The binder covers a patch of β-strands on a bacterial pyrimidine/purine nucleoside phosphorylase, an enzyme that uses phosphate to split nucleosides. Two loops border the patch. Exposed aromatic rings give it greasy spots, while serines, threonines and asparagines between them offer hydrogen bonds, and a few charged side chains lie around these. The binder is a nanobody, a single antibody domain that reaches its target mainly through three loops, CDR1, CDR2 and CDR3. No nanobody described here was made or tested: the structures and the effects on binding are all computed.

The target sequence is: MIAVNQYFEGKVKSMSFENSQGQVTSGVMDVGEYTFSTTKNELMQVICGELSVKLAGQDSYSSYPSGTEFTVAANAEFEVSVKQQTAYLCFYR

The starting nanobody, which served as the first parent sequence, is: QVKLEESGGGLVQAGGSLRLSCAASGSTFGLDVMGWFRQAPGKEREFVADISVRSGITYYADSVKGRFTIYRDNYKNTVYLQMNSLKPEDTAVYYCNAARIPEHINYWGQGTQVTVSS

Folding the sequences together gives this model.
Amino acid sequence: MIAVNQYFEGKVKSMSFENSQGQVTSGVMDVGEYTFSTTKNELMQVICGELSVKLAGQDSYSSYPSGTEFTVAANAEFEVSVKQQTAYLCFYR
Amino acid sequence: QVKLEESGGGLVQAGGSLRLSCAASGSTFGLDVMGWFRQAPGKEREFVADISVRSGITYYADSVKGRFTIYRDNYKNTVYLQMNSLKPEDTAVYYCNAARIPEHINYWGQGTQVTVSS
Repeated sequence: MIAVNQYFEGKVKSMSFENSQGQVTSGVMDVGEYTFSTTKNELMQVICGELSVKLAGQDSYSSYPSGTEFTVAANAEFEVSVKQQTAYLCFYR
Repeated sequence: QVKLEESGGGLVQAGGSLRLSCAASGSTFGLDVMGWFRQAPGKEREFVADISVRSGITYYADSVKGRFTIYRDNYKNTVYLQMNSLKPEDTAVYYCNAARIPEHINYWGQGTQVTVSS
């Protein structure tokens, strides 16, 4: 069974599954500002749209358009600004 | 790893008020959201309200806007749902939910019954 959930009255929706690449989350973020945290190292891939991301210890946001990716260290916080609905994949280590 | 304990449910007359509490314990670092869902007999579980742990921004289902208020205690890992102007259709088991959103890790309480008599 593929688990599905929503957050923030449906502004963020995601599903999680496991395959040969390990645990994977696929999700969509609506327009908005979000703060997330991690317990594991995460690789975030932007599939369609764009995420503006401020990683822990950085002073400003960096843009990650479709086809790009970024990593977030375990036990960290990061901020995401979304200007258009954006689809992503998240891989865990 | 995270345990959620609800309290505050009970029986109340229509038009009355209740306050639900949900205390989070365990490895609570990294929770992104805490909130409430509810499930009435014979119905699917539905979103009620949640709050971003870091930003404090709150979200509500249309059916409860203006009547319910969600808030969080800065000194405890506890979220509250103040329910005013209660209606019989608010009768349900209320479940606390907390999550780490990028990881898609969800924690659920055991539920607390709210019954609103006409």

Residues are numbered sequentially along each chain, not by an antibody scheme. In the starting model, CDR1 and CDR2 of the nanobody gathered around Phe8 of the target, with Asp32 reaching Ser37 and Arg54 forming a salt bridge with Glu77. CDR3 ran across the strands, from Thr39 at one end to Asn5 and Ser14 at the other. Each mutant was compared with the current parent sequence and replaced it only if it was predicted to bind better.

The first mutant was D32N, in CDR1, and it was a much poorer predicted binder. In the parent sequence, Asp32 packed against the target's Phe36 and hydrogen-bonded to Ser37, both to its side chain and to its backbone. Asparagine is nearly the same size and still polar, but it has no negative charge, and that loss is the likeliest reason for the drop. The model gave no reliable placement for the new side chain, so its contacts cannot be compared.

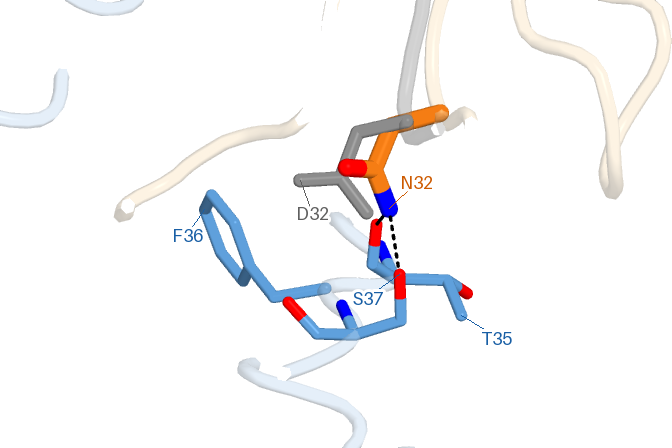
Close-up of D32N with target residues Thr35, Phe36 and Ser37; the old side chain is gray, the new one orange and the target's residues blue. Here and below, any dashes link polar atoms that lie close in one sampled model; only those that persist from model to model count as bonds in the text.

D32T, at the same CDR1 position, was predicted to be very harmful. The contacts at stake were again those with Phe36 and Ser37 of the target. Threonine can hydrogen-bond, but it is shorter than aspartate and, like asparagine, uncharged. The result therefore fits the same inference, that this spot favors a carboxylate, although no dependable contacts were modelled for Thr32 either.

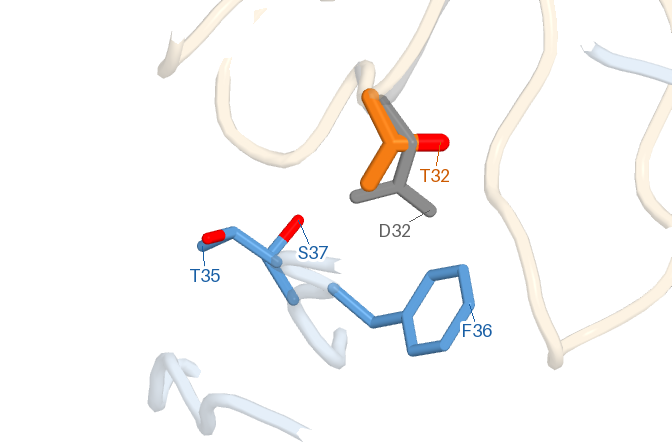
Close-up of D32T, laid onto the earlier design's pose, with target residues Thr35, Phe36 and Ser37.

Next came D50L, in CDR2, and the modelled interaction got much weaker. The Asp50 side chain had hydrogen-bonded to the backbone of the target's Phe8 while also resting against that residue. Leucine could offer Phe8 a greasy surface but cannot form the hydrogen bond, which probably explains the loss. Where Leu50 would sit remained uncertain.

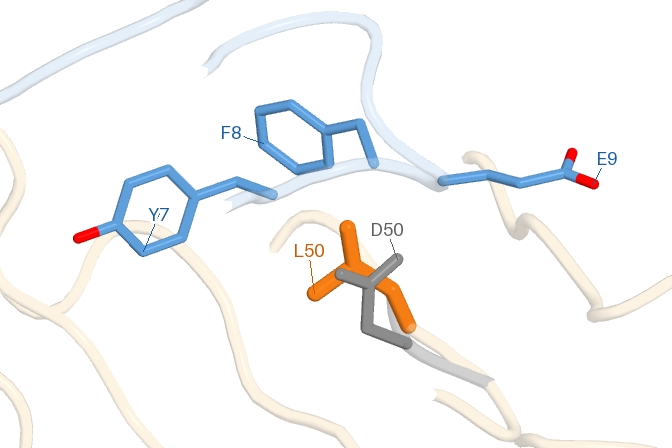
Close-up of D50L, laid onto the earlier design's pose, with target residues Tyr7, Phe8 and Glu9.

The E103Y mutant, changed in CDR3, was less likely to bind, by the model. Glu103 had been busy: its side chain hydrogen-bonded to Thr39 and to the backbone of Thr39 and Lys40, and its own backbone bonded to Tyr92 of the target. It also lay near Glu42, a like charge and so a probable cost. Tyrosine removes that repulsion, but it is bulkier and lacks the carboxylate, which may have mattered more. Its own contacts could not be modelled with confidence.

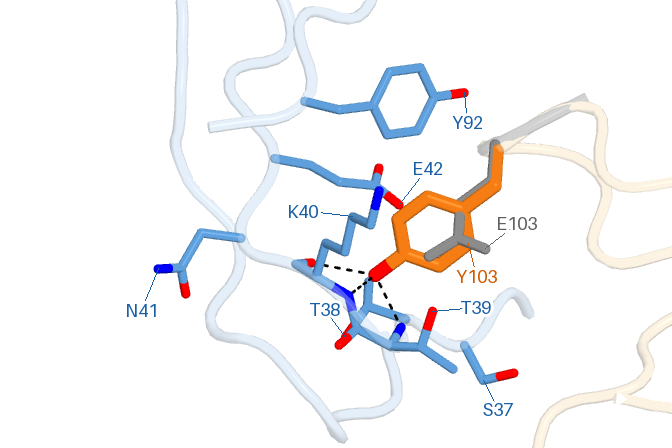
Close-up of E103Y with target residues Ser37, Thr38, Thr39, Lys40, Asn41, Glu42 and Tyr92.

Y59L, in CDR2, was a far poorer predicted binder. Tyr59 had lain against the target's Phe8 and the long side chain of Lys11. Leucine is hydrophobic too, but it is smaller and has no aromatic ring, so it probably covers the pair less well. That remains an inference, since the model left the position of Leu59 unclear.

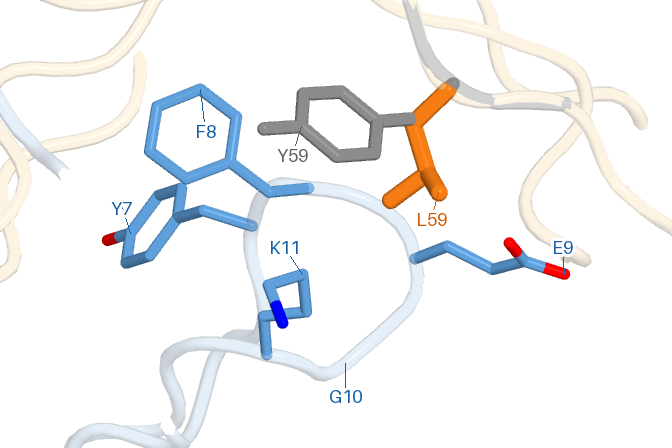
Close-up of Y59L, laid onto the earlier design's pose, with target residues Tyr7, Phe8, Glu9, Gly10 and Lys11.

With Y59W, the same residue was exchanged for a larger aromatic one, and the mutation was predicted to be harmful, though less severely than Y59L. Tryptophan keeps a ring to set against Phe8 and Lys11, which may be why the penalty was smaller, but its greater bulk may not fit the space tyrosine filled. No trustworthy contacts were available to settle the point.

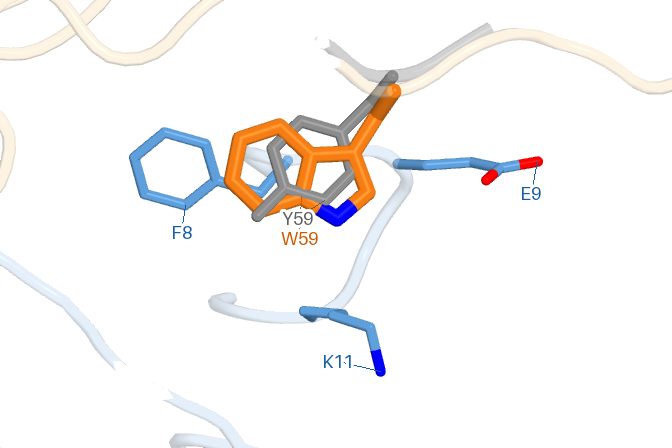
Close-up of Y59W with target residues Phe8, Glu9 and Lys11.

N97S+N106E changed two CDR3 residues together, and the modelled interaction became much weaker. Asn97 had only grazed the target's Asn5, whereas Asn106 hydrogen-bonded to both Asn5 and Tyr7. Glutamate at 106 is longer and negatively charged, a plausible source of trouble in a spot that had held a neutral side chain. The two mutations were not separated, however, and neither new residue was placed reliably.

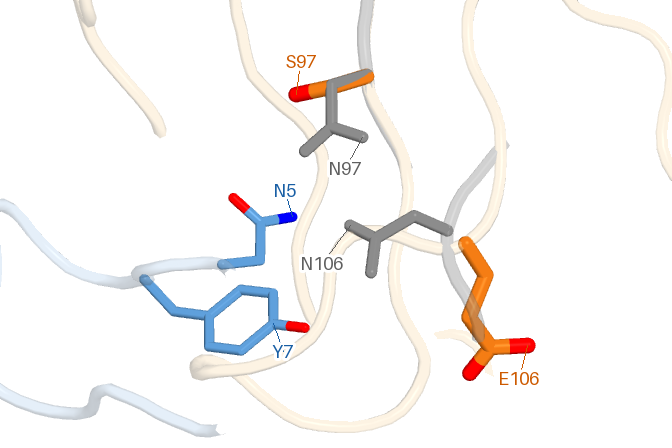
Close-up of N97S+N106E, laid onto the earlier design's pose, with target residues Asn5 and Tyr7.

D50V, back in CDR2, was predicted to be strongly harmful. Valine, like leucine, is hydrophobic and cannot replace the side-chain hydrogen bond from Asp50 to the backbone of the target's Phe8. That shared defect is the simplest explanation, though Val50 had no dependable modelled contacts.

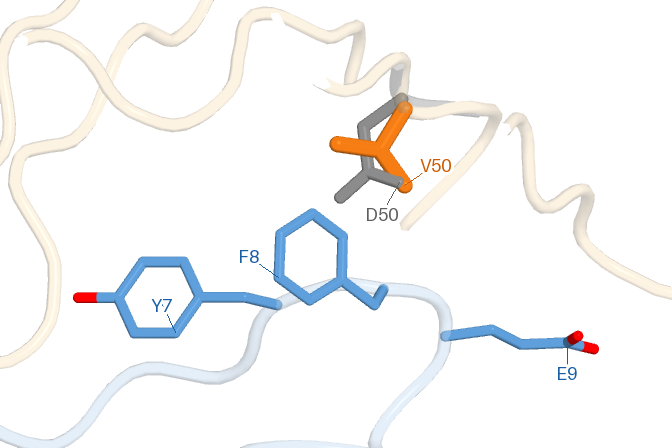
Close-up of D50V, laid onto the earlier design's pose, with target residues Tyr7, Phe8 and Glu9.

H104N+N106D, a pair in CDR3, was predicted to be harmless, with binding about the same as before, so the parent sequence stayed as it was. His104 had packed among several target residues, including Asn5, Ser14 and Thr25, and hydrogen-bonded to Ser14. Asn104 was modelled with hydrogen bonds to Asn5, Tyr7, Ser14 and Ser16, a good match for a polar area. Asp106 kept a bond to Tyr7 but lost the one to Asn5. Gains at one position may have offset losses at the other, but the pair alone cannot show that.

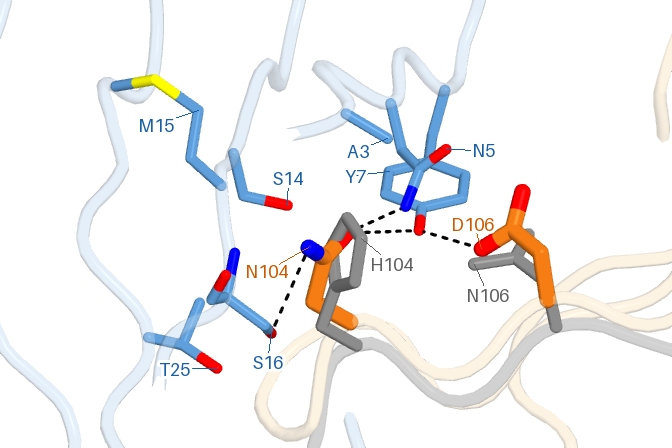
Close-up of H104N+N106D with target residues Ala3, Asn5, Tyr7, Ser14, Met15, Ser16 and Thr25.

R100E, also in CDR3, was a far better predicted binder and became the new parent sequence. Arg100 had only packed against the target's Thr39, while Glu100 hydrogen-bonded to it. Replacing a loose contact with a polar one suits threonine's hydroxyl and probably contributed to the gain. Nearby, Glu103 of the nanobody also came to rest against Thr38.

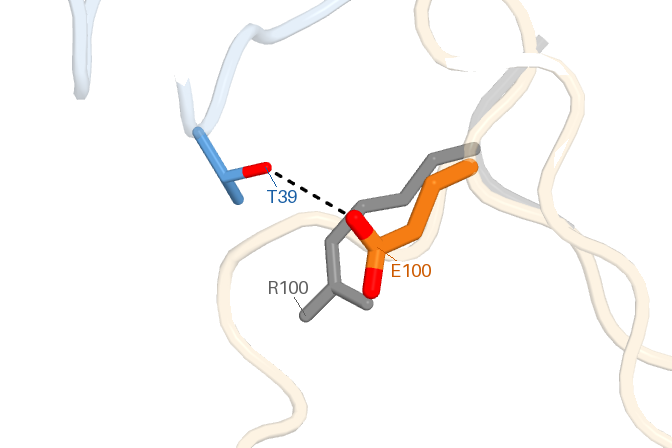
Close-up of R100E with target residue Thr39.

E100F tested the new residue, and the mutant was less likely to bind, by the model. Phe100 still packed against the target's Thr39, but a hydrocarbon ring cannot make the hydrogen bond that Glu100 had made. Other CDR3 contacts shifted as well: His104 lost its hydrogen bond to Asn5, and the backbone of Pro102 lost its bond to Tyr92. Glu100 was kept.

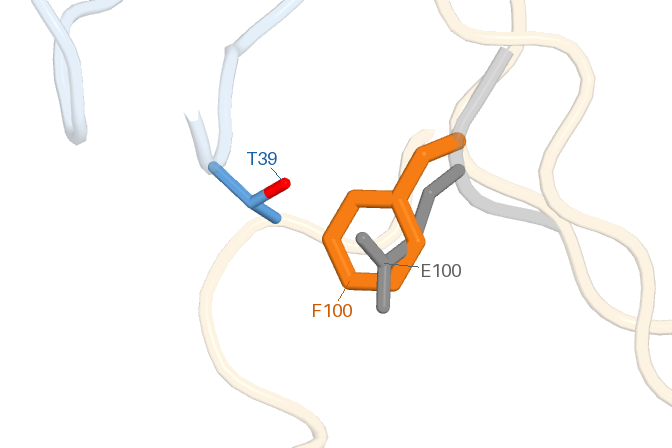
Close-up of E100F with target residue Thr39.

Y59L was then tried again, this time alongside Glu100, and it was once more predicted to be very harmful. Tyr59 still packed on Phe8 and Lys11 of the target, so the earlier inference holds: leucine supplies grease but no ring. The improved CDR3 did not make up for the loss, and Leu59 again had no clear placement.

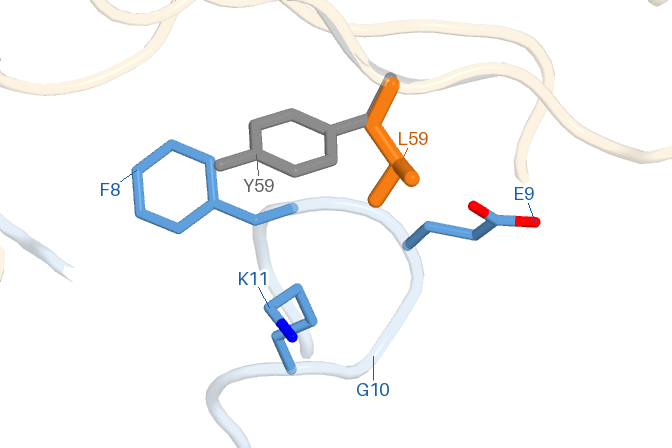
Close-up of Y59L, laid onto the earlier design's pose, with target residues Phe8, Glu9, Gly10 and Lys11.

D50I+P102H joined a CDR2 mutation to one in CDR3, and the result was a much poorer predicted binder. Isoleucine cannot replace the hydrogen bond from the Asp50 side chain to the backbone of Phe8. Pro102 had packed against the target's Phe36 and Phe78, where histidine is more polar. Either change could have hurt, and without reliable contacts for the new residues the blame cannot be divided.

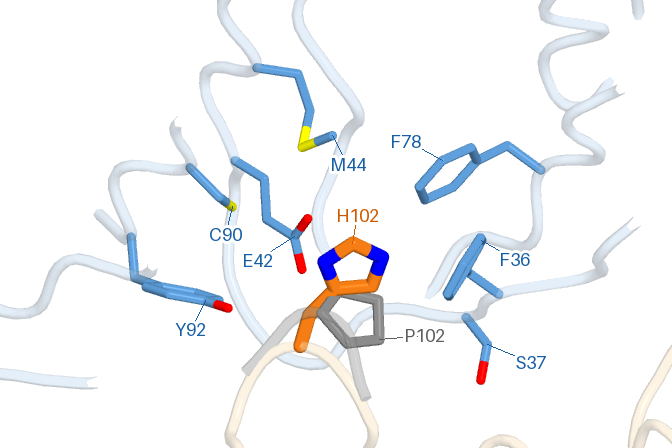
Close-up of P102H, from the D50I+P102H mutant, with target residues Phe36, Ser37, Glu42, Met44, Phe78, Cys90 and Tyr92.

Y59G removed the CDR2 side chain altogether, and the modelled interaction got much weaker. Here the new contacts could be read: Gly59 lost Phe8 and Lys11 and came only marginally close to Glu9 of the target. Asp50 gained a hydrogen bond to the backbone of Glu9, and Arg54 moved against Ser37, but these did not compensate. The missing aromatic surface is the obvious suspect.

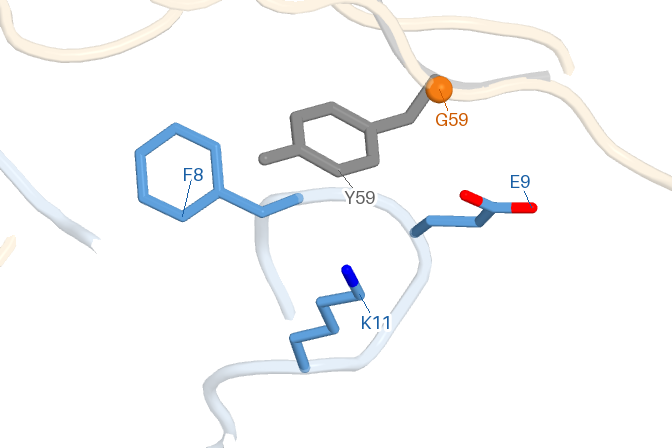
Close-up of Y59G with target residues Phe8, Glu9 and Lys11.

P102Y+H104F placed two aromatic residues in CDR3, and the pair was predicted to be harmful. Tyr102 actually touched more of the target than Pro102 had, adding Met44 and Tyr88 to Phe36 and Phe78. Phe104, though, packed among Asn5, Ser14 and Ser16 without the hydrogen bonds His104 had made to Asn5 and Ser14. A purely hydrophobic ring in that polar area may account for the loss, but the mutations were not tested apart.

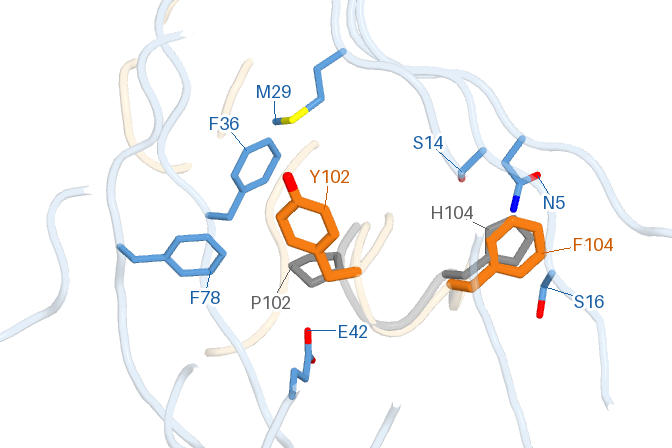
Close-up of P102Y+H104F with target residues Asn5, Ser14, Ser16, Met29, Phe36, Glu42 and Phe78.

D50T+A99N again altered CDR2 and CDR3 together, and the mutant was far less likely to bind, by the model. Threonine can hydrogen-bond, but it is shorter than aspartate and uncharged, so it may not replace Asp50 at the target's Phe8. Ala99 had made a small contact with Tyr7, and asparagine there is larger and more polar. Neither new residue was placed dependably, so their shares of the harm stay unknown.

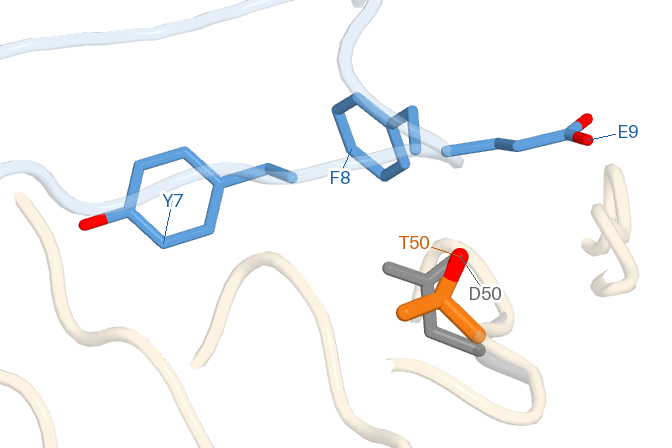
Close-up of D50T, from the D50T+A99N mutant, laid onto the earlier design's pose, with target residues Tyr7, Phe8 and Glu9.

V33A+H104N paired a CDR1 mutation with one in CDR3, and the result was a much better predicted binder, so both were carried into the parent sequence. Val33 had touched Tyr7 and Phe8 of the target; the smaller Ala33 kept only Phe8. Asn104 hydrogen-bonded to Asn5, Tyr7, Ser14 and Ser16, where His104 had reached only Asn5 and Ser14. Those added polar contacts are a reasonable explanation, but the benefit belongs to the pair, as neither mutation was tried alone.

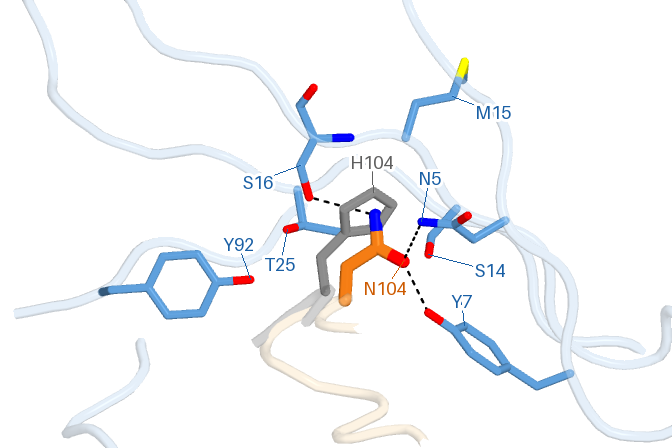
Close-up of H104N, from the V33A+H104N mutant, with target residues Asn5, Tyr7, Ser14, Met15, Ser16, Thr25 and Tyr92.

The best design overall was therefore the starting nanobody with R100E, V33A and H104N, and it was predicted to bind far better than the original. Its sequence is: QVKLEESGGGLVQAGGSLRLSCAASGSTFGLDAMGWFRQAPGKEREFVADISVRSGITYYADSVKGRFTIYRDNYKNTVYLQMNSLKPEDTAVYYCNAAEIPENINYWGQGTQVTVSS

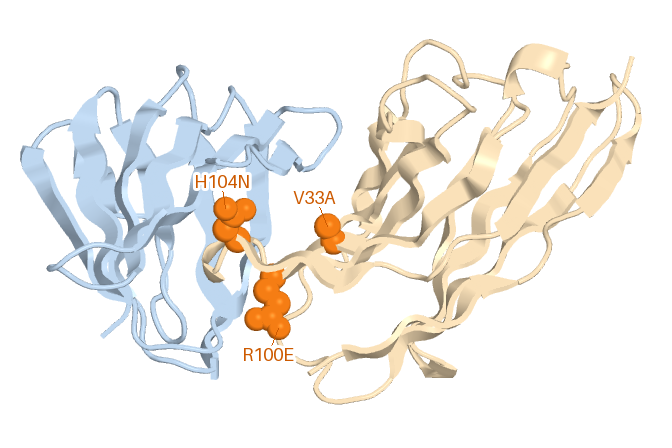
The whole final complex, with the target pale blue, the binder pale orange, and the side chains that differ from the start shown as orange spheres.

Taken together, the predictions favored a binder that met this surface with polar and charged groups in some places and an aromatic ring in another. Around the target's Ser37, they favored aspartate at position 32, since even the close substitutes asparagine and threonine were very harmful. At Phe8, they favored aspartate at 50, which bonds to the backbone while packing on the ring. Leucine and valine failed there alone, and isoleucine and threonine failed in pairs. Beside it, position 59 called for tyrosine: tryptophan was the least damaging replacement, while leucine and glycine were much worse.

In CDR3, the predictions favored glutamate at 100, where it could hydrogen-bond to Thr39. Arginine and phenylalanine only packed there, and both ranked lower. Glutamate also looked preferable to tyrosine at 103, despite the nearby like charge of Glu42. Among Asn5, Tyr7, Ser14 and Ser16, a small polar side chain at 104 seemed suitable. Asparagine made the same four hydrogen bonds in both mutants that carried it, one neutral and one much improved, but always with a partner mutation, so its own value is unproven. The same caution applies to alanine at 33, to keeping proline at 102, and to avoiding glutamate at 106. The clearest things to avoid were losing the carboxylate at 32 or 50 and losing the aromatic ring at 59.